Side-chain swaps in an antibody Fv against a Microvirga helix-turn-helix regulator

The site on this Microvirga helix-turn-helix transcriptional regulator posed a mixed chemical problem. Its mostly helical surface set alanine, leucine and proline beside charges of both signs, so a binder had to cover nonpolar ground without stranding polar groups. All structures and binding outcomes here came from computation, and none was measured.

Target sequence: MYERPIIPAQLRAGRALLGLSQTELAGRACLPLPTIKRAETDGKLGASAAAVAAIRVALEEQGVIFLEAAGGEGPGVRLRSFGPPDEGLRPNQLTSDNDL

Starting Fv: VH: EVKLEESGGGLVQPGGSMKLSCVASGINFDGFYMSWVRQSPEKGLEWVAEIYLEKFGGATHYAASVKGRFTISRDDSKSSVYLQMNNLRPEDTGIYYCTTQNYLNPDKNYWGQGTSLTVSS VL: DIVLTQSPASLAVSLGQRATISCRASESLTEEGTNYLNWFQQRPGQPPKLLIYAGSKLKSGVPARFSGSGSGTDFSLNIHPMEEDDTAMYFCQQSYTDHLTFGGGTKLEIK

Numbering runs sequentially along each chain, without an antibody scheme. Binder residues are marked heavy or light, and all others belong to the target.

1. With heavy Y33→N and F56→Y and light E31→F and Y36→F, the binder was predicted to grip the target far worse. The original residues had covered A29 through P34, and heavy Y33 had hydrogen-bonded to the A29 backbone. The variant could not be placed reliably, and no single swap could be blamed.

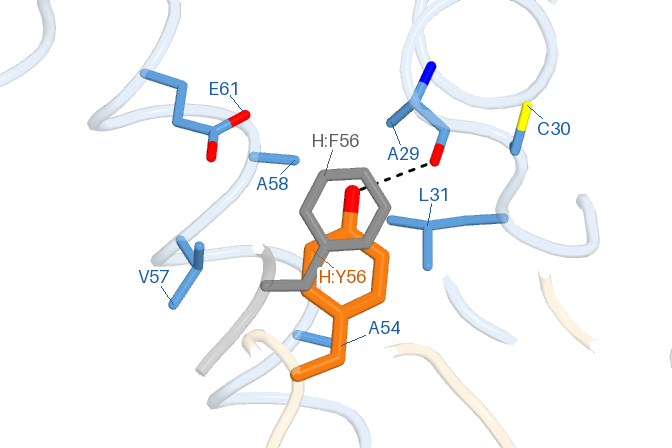
Heavy F56→Y near target A29, C30, A54 and A58, with the old side chain gray, the new one orange and the target blue. Only one of the repeated predictions is pictured each time, with dashes for its possible hydrogen bonds; the text counts only contacts that most of the models share.

2. Once heavy F56→Y was made alone, modeled binding was far looser. The tyrosine hydrogen-bonded to the R28 backbone but lost contact with C30 and A58, while light D98 lost its hydrogen bond to T35. The added hydroxyl may have pushed the ring out of a close nonpolar fit.

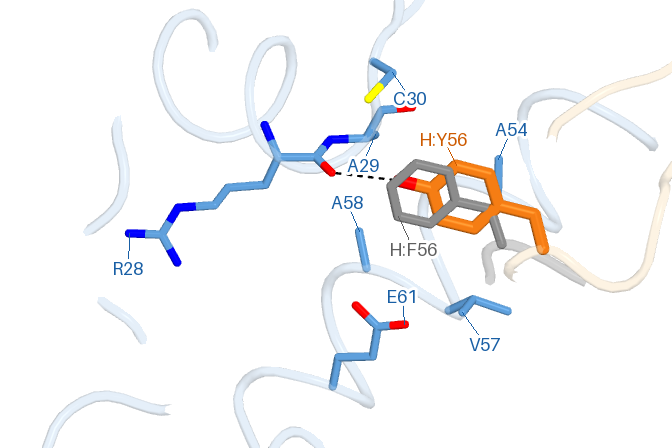
Heavy F56→Y near target R28, A29, C30, A54 and A58.

3. Heavy A59→L and L104→V with light E32→S appeared to leave predicted affinity far lower. Heavy A59 had rested on A50, heavy L104 had met G27 and C30, and light E32 had paired with K37. Crowding or the lost charge could have contributed, but no dependable complex was available to check.

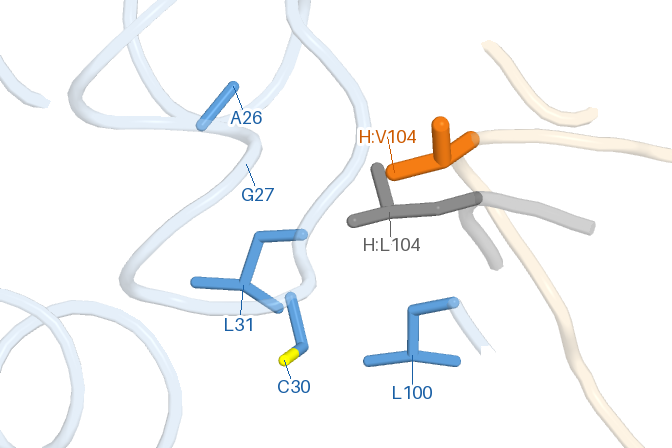
Heavy L104→V near target A26, G27, C30 and L31.

4. The light D98→Q variant showed far poorer predicted binding. This CDR-L3 aspartate had formed a salt bridge with R38 and hydrogen bonds with T35 and S48. The variant had no trustworthy placement, but a longer, neutral amide probably could not reproduce that network.

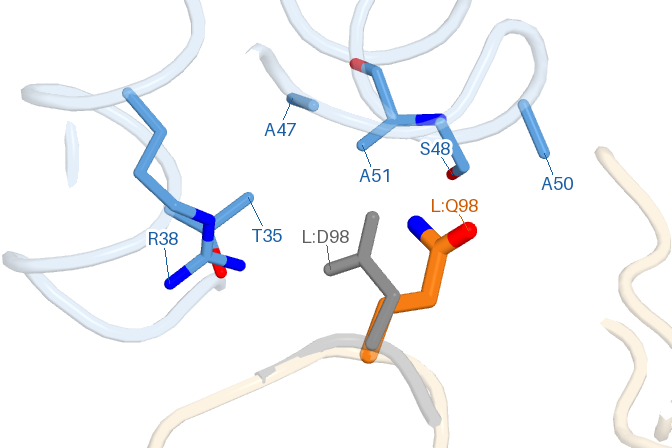
Light D98→Q, overlaid on the earlier pose, near target T35, R38 and S48.

5. Relative to the working design, still the starting Fv, heavy F56→W and A59→G with light T97→D made a far poorer predicted binder. The swaps enlarged the ring beside A29 and C30, removed a methyl at A50 and added an acid near R38. Their separate effects were unknown, and the binding geometry was uncertain.

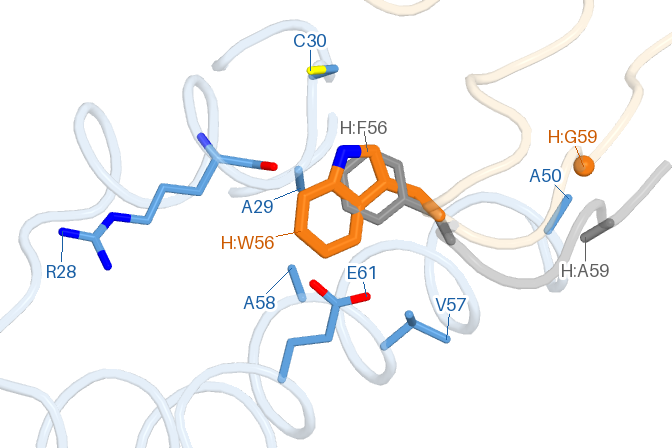
Heavy F56→W and A59→G near target A29, C30, A50 and A58.

6. When heavy K55→R was modeled, the complex was stabilized. The CDR-H2 lysine had only grazed V57 and E61, whereas arginine formed a salt bridge with E61, plausibly through its longer reach and broad guanidinium group. This became the working design.

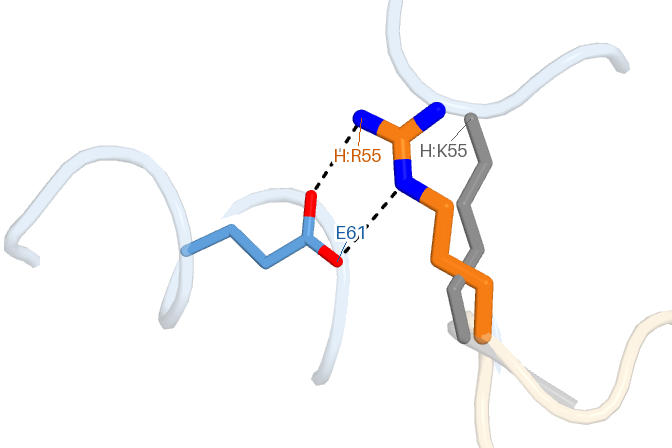
Heavy K55→R near target E61.

7. With heavy Y52→T and F56→G and light S95→L and D98→E, the predicted grip was far worse. The swaps removed two rings that had covered A29, C30 and the alanines from A50 to A58, lengthened the acid at T35 and S48, and added bulk near P32. No credible arrangement emerged to show which mattered.

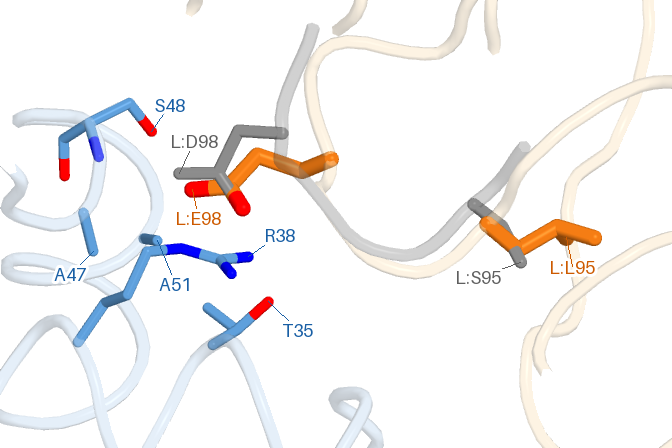
Light D98→E and S95→L, overlaid on the earlier pose, near target T35, R38 and S48.

8. Once heavy Y33→H, R55→K, L104→I and N105→Q were introduced, the binder was predicted to bind more tightly. Heavy H33 kept a hydrogen bond to the C30 backbone but released A29 and L31. Heavy I104 still met G27 and C30, heavy Q105 made no lasting contact, and heavy Y103 newly touched C30. An improved fit around C30 may have outweighed the lost E61 salt bridge, though no swap was isolated. All four entered the working design.

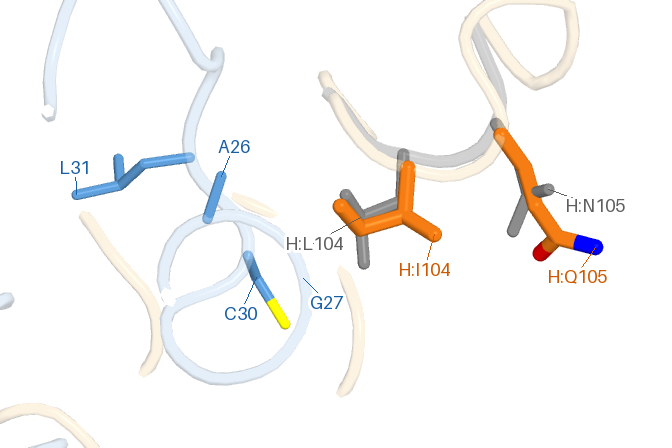
Heavy L104→I and N105→Q near target A26, G27, C30 and L31.

9. Heavy N28→T seemed to leave predicted affinity about where it was. Neither side chain at this CDR-H1 position engaged the target steadily. Heavy Y103 lost its contact with C30, suggesting that this contact alone counted for little. The swap was not kept.

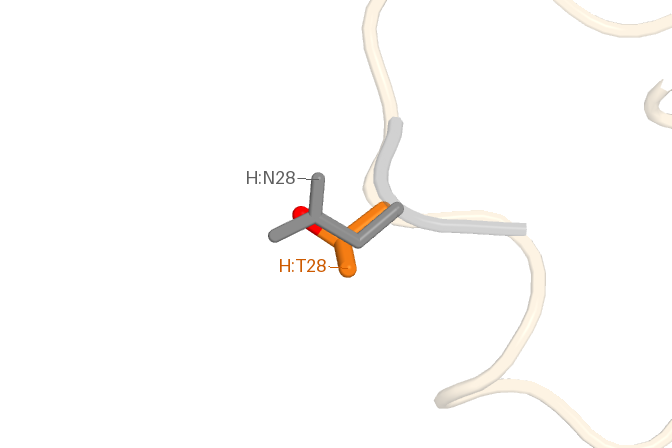
Heavy N28→T, with no target residue close enough to draw.

10. The light E31→G variant showed poorer computed binding. The CDR-L1 glutamate had lain against L33, P34 and K37, and glycine lost those contacts. The side chain apparently supplied useful packing even without a salt bridge, although glycine may also have loosened the loop.

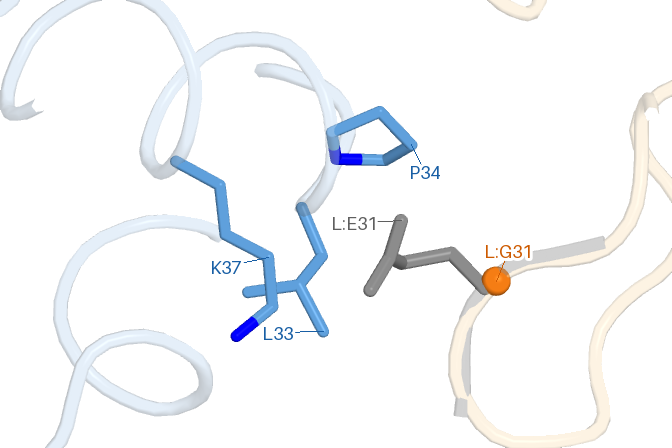
Light E31→G near target L33, P34 and K37.

11. Relative to the working design, heavy Y52→F and F56→H with light T97→S made a roughly equivalent predicted binder. Heavy F52 still covered L31, A50, A51 and A54, so the hydroxyl seemed dispensable. Heavy H56 hydrogen-bonded to the R28 and A29 backbones and, unlike the longer tyrosine, retained C30. Light S97 brushed R38 as threonine had. The swaps were not carried forward.

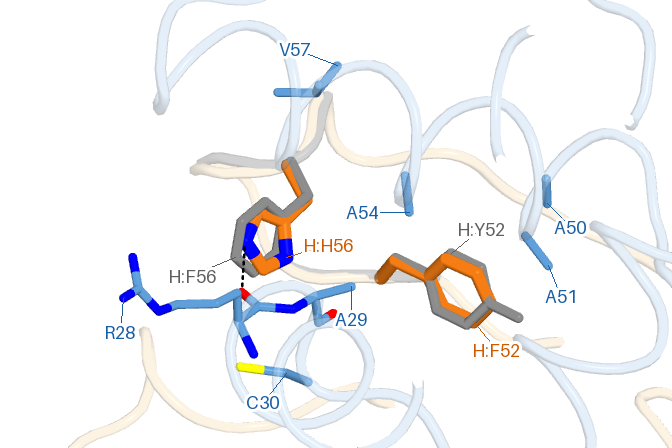
Heavy F56→H and Y52→F near target R28, A29, C30, A50, A51 and A54.

12. When heavy L53→Q and A59→S and light S95→T and Y96→K were modeled, the complex was destabilized. Heavy Q53 largely withdrew from C30, while the other swapped positions kept their contacts. The unchanged light D98 lost its bonds to T35, R38 and the S48 backbone, suggesting an indirect cost from the nearby CDR-L3 swaps.

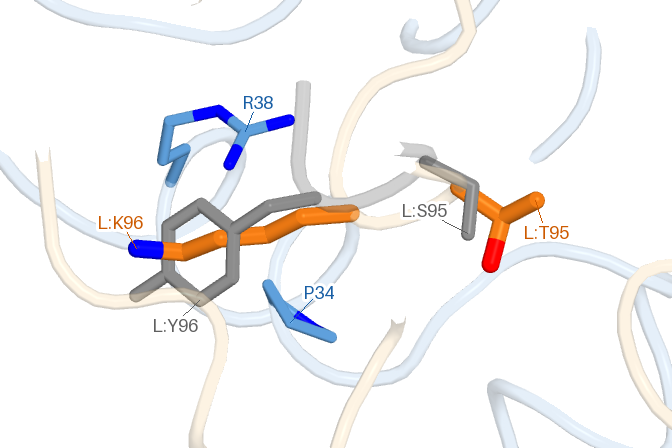
Light Y96→K and S95→T near target P34 and R38.

13. Light Y36→K left predicted affinity far lower. The CDR-L1 tyrosine had sat against P32 and P34, whereas lysine found no steady partner. Heavy Y103 and I104 also slipped off C30. Aromatic faces pair well with proline rings, and a flexible cation was probably a poor substitute.

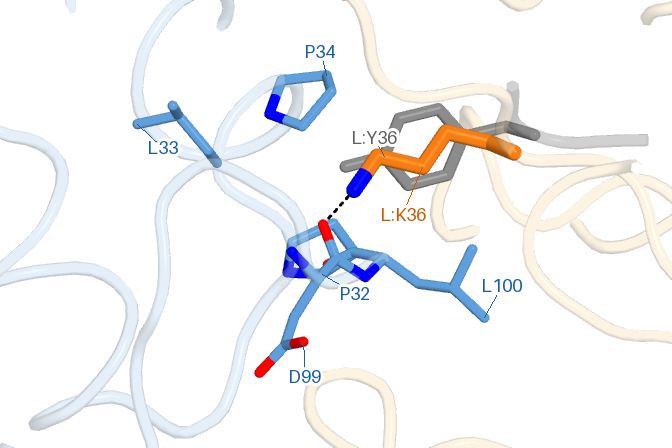
Light Y36→K near target P32, L33 and P34.

14. The variant with heavy A59→R and light E32→K and D98→E showed far poorer modeled binding. Heavy R59 gained a salt bridge with E3, but light K32 lost the one with K37, perhaps adding repulsion. Light E98 held T35 and R38 yet lost S48. The new ion pair apparently did not offset these losses.

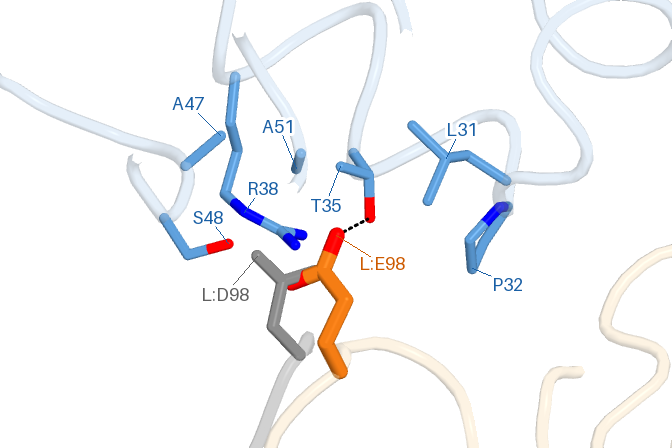
Light D98→E near target T35, R38 and S48.

15. Against the working design, heavy Y52→S and L53→V with light T97→I made a poorer predicted binder. Heavy S52 no longer covered L31, A50, A51 or A54, heavy V53 left C30, and light I97 made only glancing contacts. The binder shifted, and heavy F56 lost A29 and C30, plausibly because the smaller CDR-H2 residues no longer seated the loop.

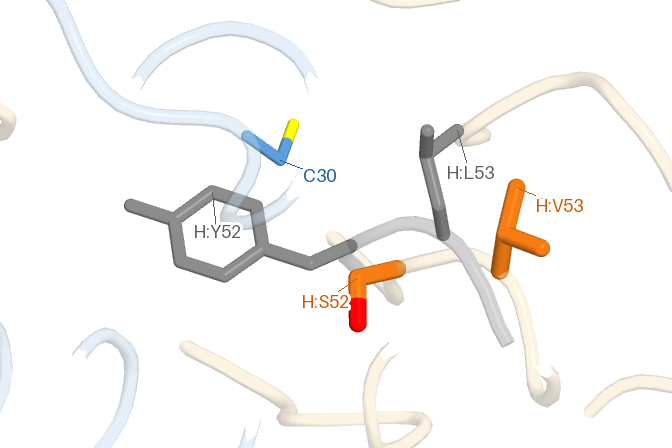
Heavy Y52→S and L53→V near target C30, with the old binder overlaid on the new pose.

16. When heavy K55→R and K108→L and light H99→D were modeled, the complex was stabilized. Heavy R55 restored the E61 salt bridge and hydrogen-bonded to the R28 backbone. This agreed with design 6, although the other two swaps, which made no persistent target contact, could have helped indirectly. All three entered the working design.

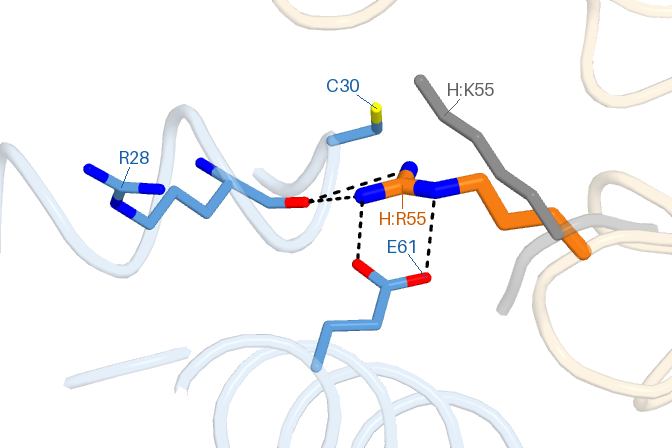
Heavy K55→R near target R28, C30 and E61.

17. With heavy Y52→S and A59→V and light D98→E, the binder was expected to grip the target worse. Heavy S52 again gave up the ring's contacts, while heavy V59 still met A50. Light E98 kept S48 but lost the R38 salt bridge and the T35 hydrogen bond. As in design 14, the longer acid reproduced only part of the aspartate's network.

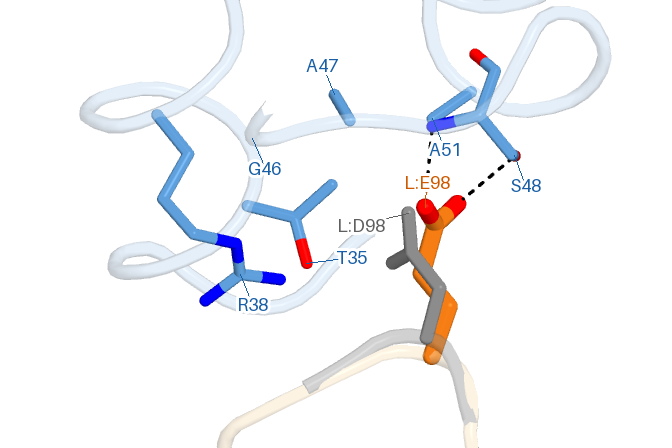
Light D98→E near target T35, R38, A47 and S48.

18. Once heavy N28→T was applied to the updated working design, predicted binding stayed about as before. The position again had no sustained contact with the target, and the swap was not kept.

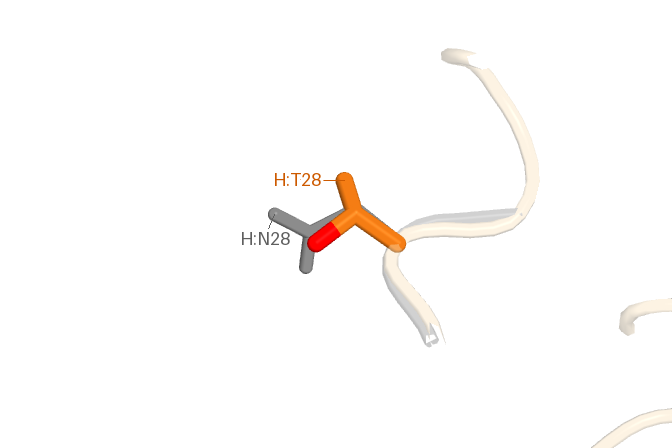
Heavy N28→T, with no target residue within drawing range.

Design 16 was the best overall and was predicted, with a confidently modeled interface, to bind far better than the starting Fv. It carried heavy Y33→H, K55→R, L104→I, N105→Q and K108→L, and light H99→D.

Final Fv: VH: EVKLEESGGGLVQPGGSMKLSCVASGINFDGFHMSWVRQSPEKGLEWVAEIYLERFGGATHYAASVKGRFTISRDDSKSSVYLQMNNLRPEDTGIYYCTTQNYIQPDLNYWGQGTSLTVSS VL: DIVLTQSPASLAVSLGQRATISCRASESLTEEGTNYLNWFQQRPGQPPKLLIYAGSKLKSGVPARFSGSGSGTDFSLNIHPMEEDDTAMYFCQQSYTDDLTFGGGTKLEIK

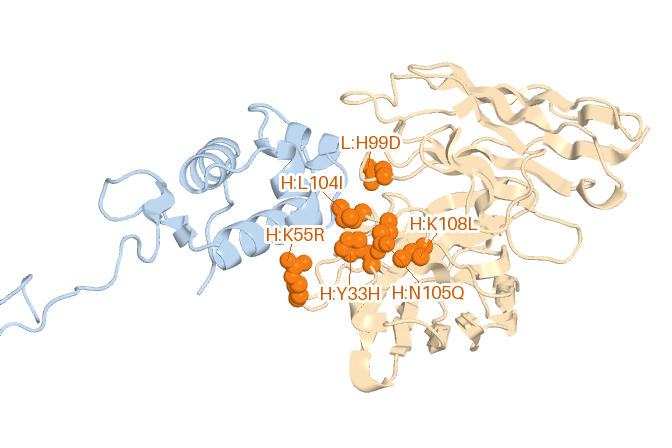
The final complex, with the target pale blue, the binder pale orange and side chains that differ from the start as orange spheres.

The predictions favored aromatic cover over the target's nonpolar surface: heavy Y52 on L31 and the helix alanines, heavy F56 on A29, C30 and A54, and light Y36 on P32 and P34. Phenylalanine at heavy 52 and histidine at heavy 56 were tolerated in combination. Heavy H33, Y103 and I104 surrounded C30, though their individual worth was untested. Among charged residues, the predictions favored arginine at heavy 55 for E61, a short acid at light 98 for T35, R38 and S48, and glutamates at light 31 and 32 near L33 and K37. They disfavored tyrosine at heavy 56, lysine at light 36, glycine at light 31 and glutamine at light 98. On the weaker evidence of combined swaps, they also argued against shrinking heavy 52, lengthening light 98 or removing the negative charge at light 32.